# An antibody Fv against a stress-response A/B barrel protein

The surface covered by the binder is built from helices, an adjoining loop and a stretch of strand. It belongs to a stress-response A/B barrel domain-containing protein from Microbacteriaceae, and the binder is an antibody Fv. All structures and effects on binding described here are computed predictions, and none has been measured.

Target sequence: MAVRHIVSWKMNGETAEVRAHQATEIAEALRALPATVPGILALDVHLNELNAEANWDLVLVSDHADQAALDVYATHPDHLEVVALVKERSAGRAGVDFEV

Starting Fv: VH: DVQLQESGPSLVKPSQTLSLTCSVTGDSIKASAMSWIRKFPGNRLEYMGYVIYRGKTGYNPSLKSRISITRDTSKNQYYLDLNSVTTEDTATYYCANPNLDYWGQGTLVTVSA VL: DIVLTQSPATLSVTPGNSVSLSCRASQSISSNLHWYQQKSHESPRLLIKATSYLESGIPSRFSGSGSGTDFTLSINSVETEDFGMYFCQQYESKIKTFGGGTKLEIK

Structure prediction before any mutation:
Amino acid sequence: MAVRHIVSWKMNGETAEVRAHQATEIAEALRALPATVPGILALDVHLNELNAEANWDLVLVSDHADQAALDVYATHPDHLEVVALVKERSAGRAGVDFEV
Amino acid sequence: DVQLQESGPSLVKPSQTLSLTCSVTGDSIKASAMSWIRKFPGNRLEYMGYVIYRGKTGYNPSLKSRISITRDTSKNQYYLDLNSVTTEDTATYYCANPNLDYWGQGTLVTVSA
Amino acid sequence: DIVLTQSPATLSVTPGNSVSLSCRASQSISSNLHWYQQKSHESPRLLIKATSYLESGIPSRFSGSGSGTDFTLSINSVETEDFGMYFCQQYESKIKTFGGGTKLEIK
């Protein structure tokens, strides 16, 4: 069963301009992962475009062939570099994983 | 959608440097990384390498001392430089996104005296 | 280097018949294999990703199977637009490799 991995983040910048820059930087890093991380069926990143006062800043939607493929992604050194980037810029994380 | 277009010289002399540009149009943020691939006469495909976030690269070992892949995010462009070419570098050159699910049109480069 | 060996090199088929194309990897690549079609004067077109996942817009007569080292692309009831080159490609490693290709031609 394929697994869909969804993660939203809230950026920690002091201004909307800084948070938009942080989100853009993270999106660029995430979108590069399919070049080096095996087992990704699809990976899409969307920046928040509407309702900024209520909404968080970006969302990752990725599909993986199974749980083992998601585990490879989660522990891959290139992904861990992005995790470190996010950790320095994030005020919140919410994740949901489900079979599709 | 993202569109990719290769450009550069169609003829290069042996021992020179082959330099190609991949121009990105459409949603440039989705093209945050780029790969270069070439197809030789006789239909053999060779993955050349990639450039990703912060300019990090990986190169095919068969090319490692001759190849450089770079990017200019302000121009939405990616570059391939291949040094010291020989006639064996004659090929059609493609750029492609990280998933290799969309490719540029390709540009034929002939290396000849 | 992960070597992909495709067979046969050329496959002649009458439209309406079904065919299978083989790709064998020199070491396990799990299911990290894509299939591409390339027609004359065109860029490669992704058909199947991760061994068996049909890319959007690709006809359902195409299917993929296998794991580890042995992979198959199947075309059920070949149509005239299916003729061309077919390549497998592994993405287990950062430096991708391609098979030598199978030419599918009209008999």
């Amino acid at each position: 069963m394929a697994v869909r991995h969804i993660v939203s983040w809230k950026m920690n910048g002091e201004t909307a301009e800084v948070r938009a820059h942080q989100a853009t930087e993270i999106a660029e890093a995430l979108r590069a992962l399919p070049a080096t991380v095996p087992g990704i069926l699809a990976l899409d990143v969307h920046l928040n475009e509407l309702n900024a006062e209520a909404n968080w800043d970006l969302v990752l939607v990725s599909d993986h062939a199974d749980q083992a493929a998601l585990d490879v992604y989660a522990t891959h050194p290139d992904h861990l570099e992005v995790v470190a980037l996010v950790k320095e810029r994030s005020a919140g994380r919410a994740g949901v994983d489900f079979e599709v | 959608d993202v569109q990719l277009q290769e450009s550069g010289p169609s003829l290069v002399k042996p021992s020179q440097t082959l330099s190609l540009t991949c121009s990105v149009t459409g949603d440039s943020i989705k093209a945050s990384a780029m790969s270069w691939i070439r197809k030789f006469p006789g239909n053999r495909l060779e993955y050349m390498g990639y450039v990703i976030y912060r300019g990090k690269t990986g190169y095919n070992p068969s090319l490692k001392s001759r190849i450089s892949i770079t990017r200019d995010t302000s121009k939405n462009q990616y570059y391939l430089d291949l040094n010291s070419v020989t006639t064996e570098d004659t090929a059609t050159y493609y750029c492609a996104n990280p998933n290799l699910d969309y490719w540029g049109q390709g540009t034929l480069v002939t290396v000849s005296a | 280097d992960i070597v992909l060996t495709q067979s046969p090199a050329t496959l002649s088929v009458t439209p309406g018949n079904s065919v299978s194309l083989s790709c064998r990897a020199s070491q396990s690549i799990s299911s990290n294999l894509h299939w591409y079609q390339q027609k004359s004067h065109e860029s490669p077109r992704l058909l199947i990703k991760a061994t068996s996942y049909l890319e959007s817009g690709i006809p359902s007569r195409f299917s993929g199977s296998g794991s580890g080292t042995d992979f198959t692309l199947s075309i059920n009831s070949v149509e005239t637009e299916d003729f061309g080159m077919y390549f497998c490609q592994q993405y287990e490693s950062k430096i991708k490799t391609f098979g030598g290709g199978t030419k599918l031609e009209i008999k």

Numbering is sequential along each chain. Binder residues are marked heavy or light, and all others belong to the target. Initially, the heavy chain lies mainly over the helix carrying Glu25, Glu28 and Ala32, while the light chain follows the segment from Ala35 to Leu41. Each mutant is made from the running best and compared with it.

## The acidic helix and the Pro38 loop

The first mutant has valine in place of heavy Tyr53, a CDR-H2 residue that hydrogen-bonds to Glu25 and rests against Glu25, Glu28 and Ala29. Predicted affinity falls sharply. The complex cannot be modelled reliably, so the new contacts are unknown, but valine is probably too small to cover this helical face.

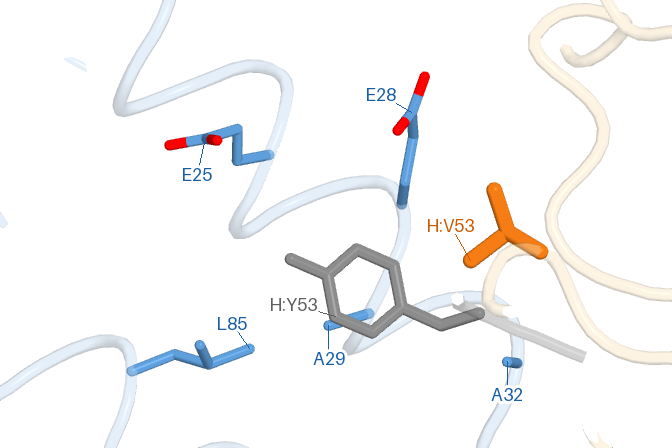
Valine (orange) in place of heavy Tyr53 (gray), with target residues including Glu25, Glu28 and Ala29 in blue. Here and below, any dashes link polar atoms that lie close in one sampled model; a bond that most other predictions lack is treated as absent in the text.

In CDR-L3, tyrosine is tried in place of light Glu92, which only grazes Pro38. The mutation is predicted to be harmful. Tyrosine makes equally little contact, leaving the loss unexplained.

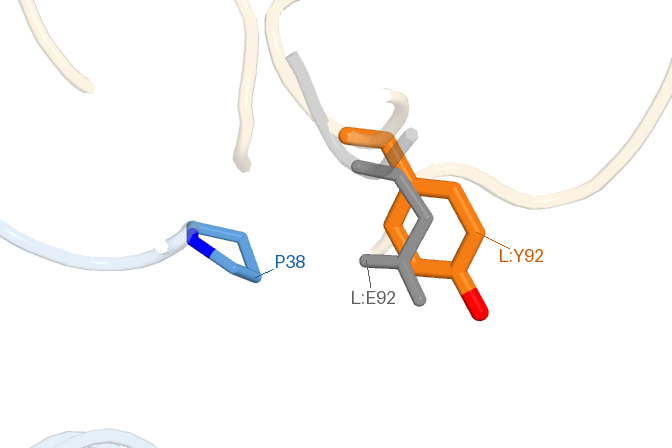
Tyrosine in place of light Glu92, beside Pro38.

Heavy Ser32 lies against Glu28 and hydrogen-bonds to its backbone. Arginine in place of this serine is expected to reduce affinity. It forms a salt bridge with Glu28, but heavy Arg54 loses its bridge to Glu25 and heavy Ile29 lets go of Arg31. Accommodating the long side chain seems to cost more than the new ion pair returns.

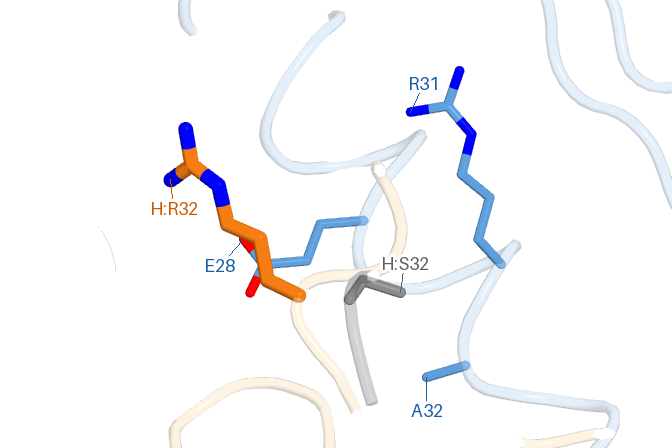
Arginine in place of heavy Ser32, with Glu28, Arg31 and Ala32.

Glutamate in place of heavy Tyr53 again removes the ring that spans Glu25, Glu28 and Ala29. This mutant is much less likely to bind, by the model. No dependable structure emerges, though losing the aromatic surface and bringing a negative charge near two glutamates are both plausible causes.

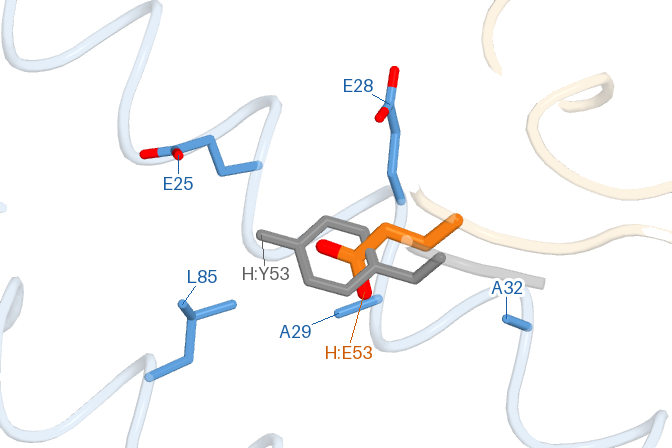
Glutamate in place of heavy Tyr53, with Glu25, Glu28 and Ala29.

With histidine in place of light Tyr91, whose ring leans on Pro38, predicted affinity rises, and the mutant becomes the running best. Histidine hydrogen-bonds to the Ala35 backbone and touches Thr36, although light Ala50 parts from Leu41. The smaller polar ring appears better placed to reach the target's main chain.

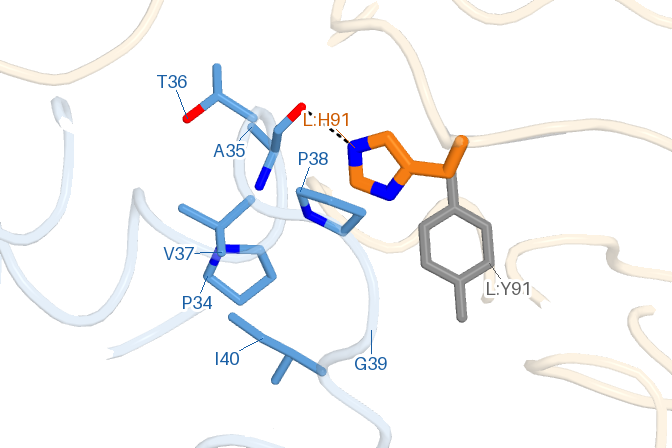
Histidine in place of light Tyr91, with Ala35, Thr36 and Pro38.

Next comes isoleucine in place of light His91, the new partner of Ala35 and Thr36. Predicted affinity decreases, so histidine stays. Isoleucine merely brushes Pro38 and Gly39, and its side chain cannot hydrogen-bond, which supports a role for histidine's polar contact.

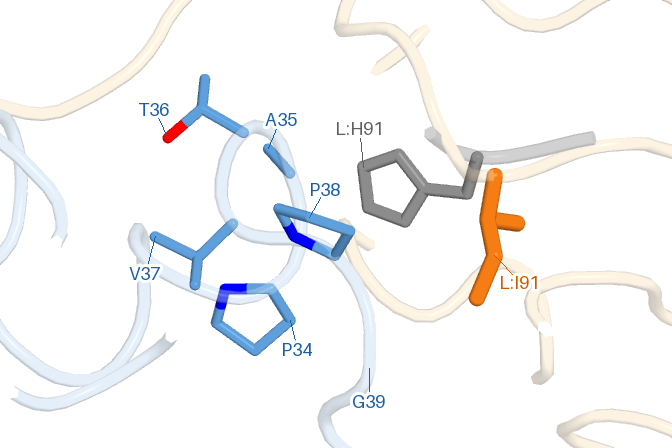
Isoleucine in place of light His91, with Ala35, Pro38 and Gly39.

## Around Arg31 and Ala32

Aspartate in place of heavy Lys30 reverses the charge of a residue lying against Arg31. The mutation is predicted to be harmless, but brings no gain and is not kept. Aspartate scarcely reaches Arg31, while heavy Asn99 and light His91 gain hydrogen bonds to the backbones of Ile40 and Pro34, respectively. The lysine's contact seems to matter little.

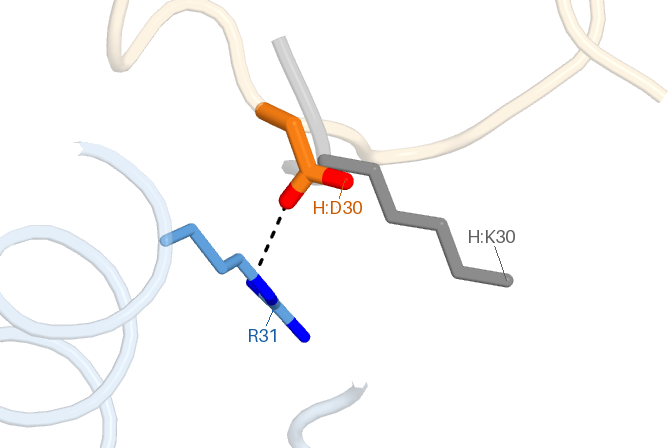
Aspartate in place of heavy Lys30, near Arg31.

Leucine in place of heavy Ile52 moves the branch point of a side chain that sits on Ala32. Predicted affinity falls. Leucine still meets Ala32, but heavy Arg71 loses its salt bridge with Glu28, and light His91 switches its hydrogen bond from the backbone of Ala35 to that of Pro34. The altered shape may shift how the Fv is seated.

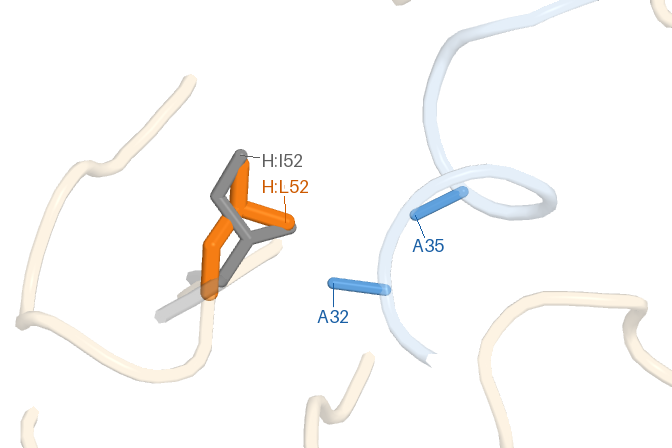
Leucine in place of heavy Ile52, with Ala32 and Ala35.

Heavy Ile29 makes a backbone hydrogen bond to Arg31. With proline in place of this isoleucine, predicted affinity is essentially unchanged, and the running best stands. Proline has no persistent contact with the target, suggesting that the bond is dispensable.

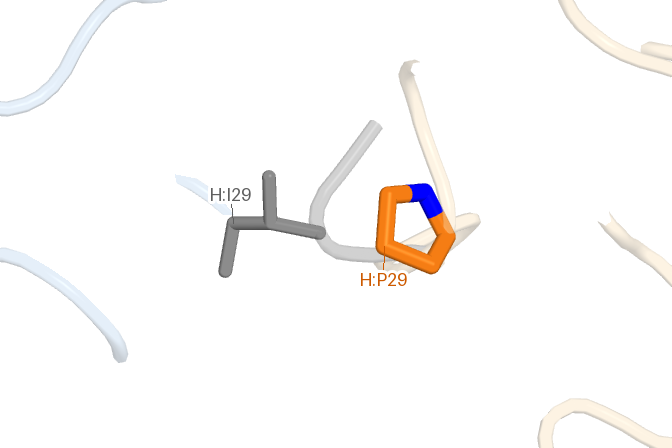
Proline in place of heavy Ile29, with the old binder overlaid on the new pose and no target residue near enough to draw.

## The main chain at Pro34 and Ala35

Arginine is introduced in place of light Lys96, which donates a hydrogen bond to the Ala35 backbone. The mutation is expected to enhance affinity and is carried forward. Arginine bonds to the backbones of both Pro34 and Ala35, probably because its broad guanidinium group can serve neighbouring carbonyls. Elsewhere, heavy Lys56 gains a salt bridge with Asp78 and light Tyr53 bonds to the Ala2 backbone, while heavy Ile29 loses its bond to Arg31.

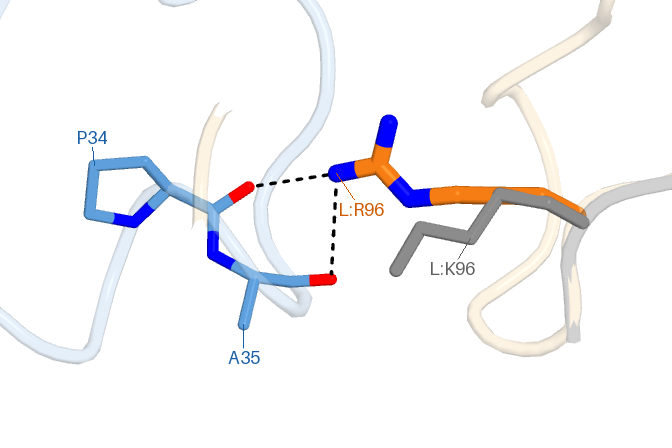
Arginine in place of light Lys96, with Pro34 and Ala35.

Tyrosine in place of light Arg96 exchanges this double donor to Pro34 and Ala35 for an aromatic ring. Predicted affinity decreases greatly, and arginine is retained. Only the Ala35 bond survives; in addition, heavy Ser32 leaves Glu28 and heavy Tyr53 loses its bond to Glu25. The rigid ring may disturb the fit well beyond its own site.

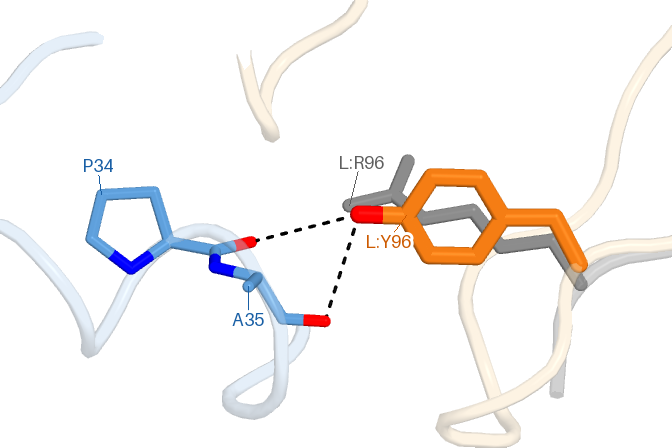
Tyrosine in place of light Arg96, with Pro34 and Ala35.

In CDR-H3, glycine in place of heavy Asn99 removes a side chain resting on Pro34. Predicted affinity holds about level, and the mutation is not adopted. Glycine hardly meets Pro34. Backbone hydrogen bonds form from heavy Pro98 to Ala35 and from heavy Ile29 to Arg31, perhaps offsetting bonds lost from heavy Tyr53 to Glu25 and from light Tyr53 to Ala2.

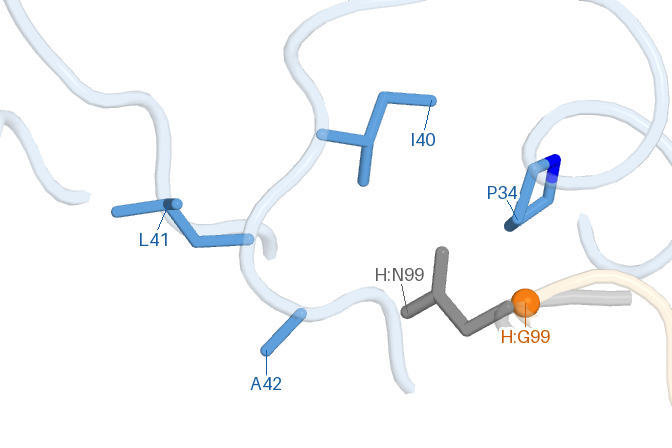
Glycine in place of heavy Asn99, with Pro34, Ile40 and Leu41.

## The flanks and centre of the site

Serine is tried in place of heavy Ile29, which has no stable target contact in the running best. The mutation is predicted to be helpful and is kept. Serine settles against Arg31 and heavy Lys30 gains a salt bridge with Asp44, while heavy Ser32 releases Glu28. A small polar residue may let CDR-H1 lie in a way that isoleucine and proline do not.

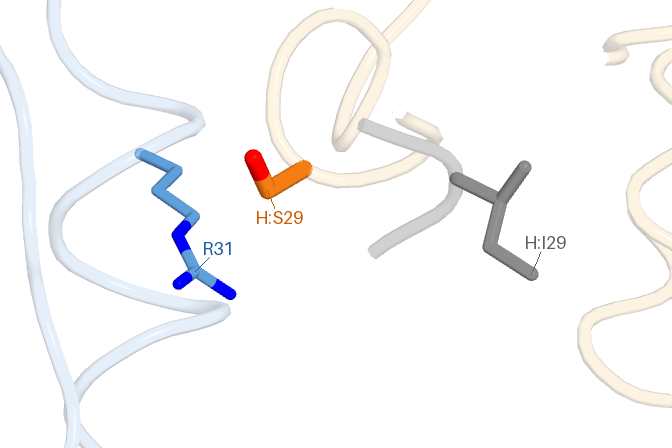
Serine in place of heavy Ile29, beside Arg31, with the old binder overlaid on the new pose.

Light Tyr53 covers Ala2, Leu41 and Ala65 and hydrogen-bonds to the backbones of both alanines. Glutamine in place of this tyrosine makes the Fv less likely to bind, by the model. Of those contacts only Leu41 remains, although heavy Ser32 gains a bond to the Arg31 backbone. Glutamine presumably lacks the reach and flat surface to span the patch.

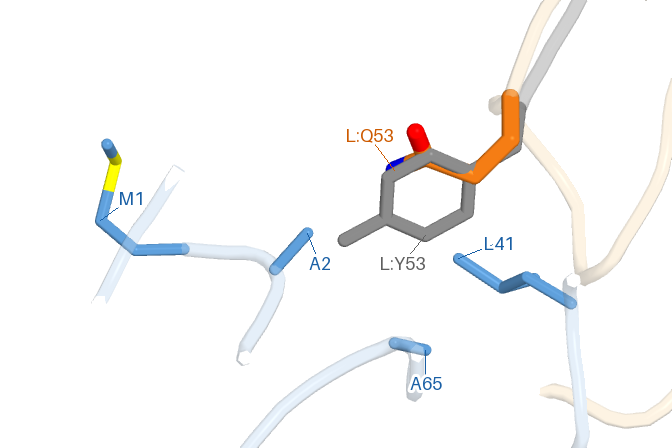
Glutamine in place of light Tyr53, with Ala2, Leu41 and Ala65.

Glutamate in place of heavy Pro98, which nestles against Pro34 and Ala35, is predicted to be neutral and is not carried forward. Glutamate keeps both contacts and adds a main-chain hydrogen bond with Ala35. That may balance the separation of heavy Asn99 from Pro34 and of light Tyr53 from Ala2.

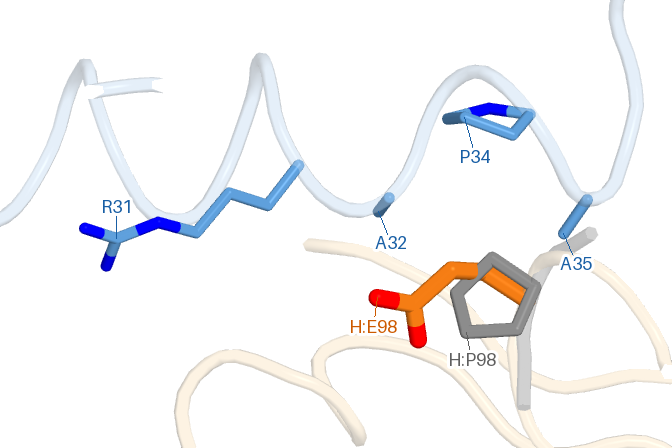
Glutamate in place of heavy Pro98, with Pro34 and Ala35.

Heavy Tyr53 now touches Leu85 as well as Glu25, Glu28 and Ala29, and still hydrogen-bonds to Glu25. Tryptophan in place of this tyrosine leaves predicted affinity about the same, so tyrosine stays. The indole gives up Glu25 but covers Glu28, Ala29, Glu81, Val82 and Leu85. Alongside the valine and glutamate mutants, this suggests that broad aromatic packing matters more than the particular hydrogen bond.

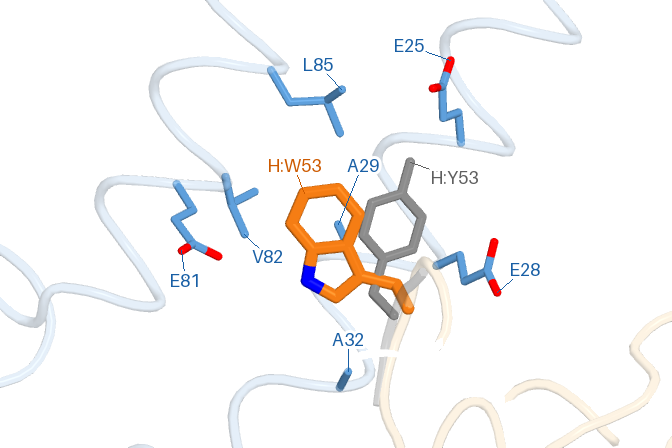
Tryptophan in place of heavy Tyr53, with Glu28, Ala29, Glu81, Val82 and Leu85.

Glutamine in place of heavy Lys30 neutralises the partner of Asp44. The mutation is predicted to be harmless, without displacing the running best. Glutamine finds no lasting contact, so the salt bridge appears to contribute little, as is common for ion pairs exposed to water.

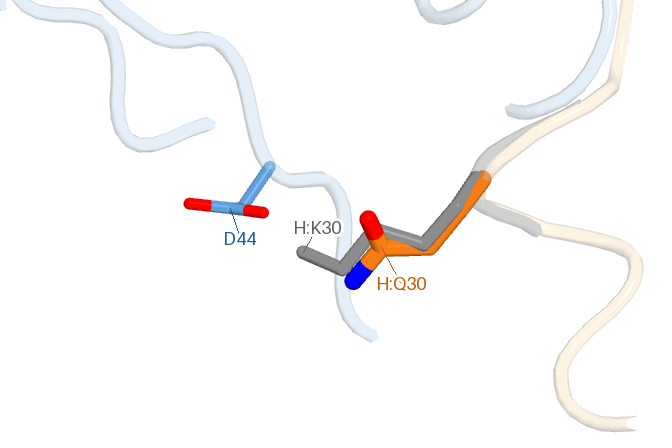
Glutamine in place of heavy Lys30, near Asp44.

Leucine in place of heavy Pro98 revisits the contact with Pro34 and Ala35. Predicted affinity falls steeply, and proline is retained. Leucine keeps both partners and adds Ala32, but heavy Ala33 loses Ala32, and heavy Ser29 and heavy Ser32 lose Arg31. New contacts from heavy Tyr50 to Ala35 and light Lys49 to Leu41 do not compensate. Since glutamate is tolerated, leucine's branched bulk may be what pushes CDR-H1 off the helix.

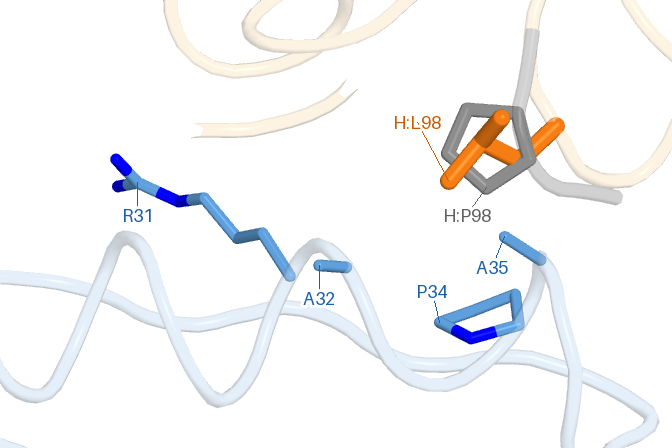
Leucine in place of heavy Pro98, with Arg31, Ala32, Pro34 and Ala35.

## The interface as a whole

The best design combines histidine in place of light Tyr91, arginine in place of light Lys96 and serine in place of heavy Ile29. Its predicted affinity is far higher than that of the starting Fv, and its interface is modelled with confidence.

Final Fv: VH: DVQLQESGPSLVKPSQTLSLTCSVTGDSSKASAMSWIRKFPGNRLEYMGYVIYRGKTGYNPSLKSRISITRDTSKNQYYLDLNSVTTEDTATYYCANPNLDYWGQGTLVTVSA VL: DIVLTQSPATLSVTPGNSVSLSCRASQSISSNLHWYQQKSHESPRLLIKATSYLESGIPSRFSGSGSGTDFTLSINSVETEDFGMYFCQQHESKIRTFGGGTKLEIK

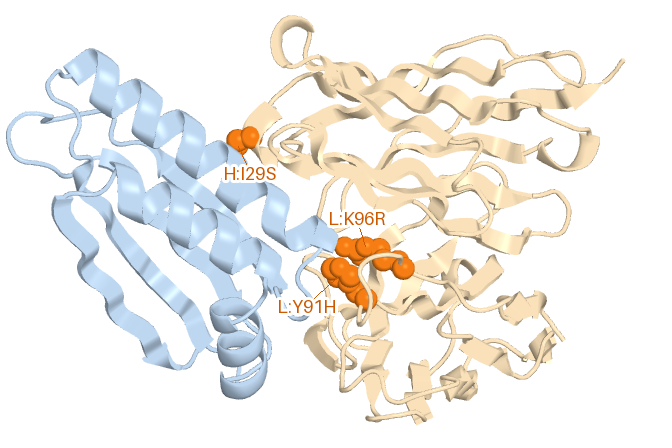
The final complex, with the target pale blue, the binder pale orange and the side chains that differ from the start as orange spheres.

The predictions favor a binder that offers hydrogen-bond donors to the target's main chain at Pro34 and Ala35, best supplied here by light His91 and light Arg96. They also favor aromatic rings on either side: tyrosine or tryptophan at heavy 53 over the acidic helix, and tyrosine at light 53 across Ala2, Leu41 and Ala65. Near Arg31 and Ala32, the preferred residues are small serines at heavy 29 and 32 and isoleucine at heavy 52. Heavy 30 and 99 tolerate the mutations tried, and heavy 98 accepts proline or glutamate.

By the model, the choices most to be avoided are valine or glutamate at heavy 53, tyrosine at light 96 and leucine at heavy 98. Isoleucine at light 91, tyrosine at light 92, glutamine at light 53, leucine at heavy 52 and arginine at heavy 32 carry lesser but clear penalties. On this surface, an extra salt bridge or hydrophobic contact can come with lower predicted affinity when neighbouring contacts are lost.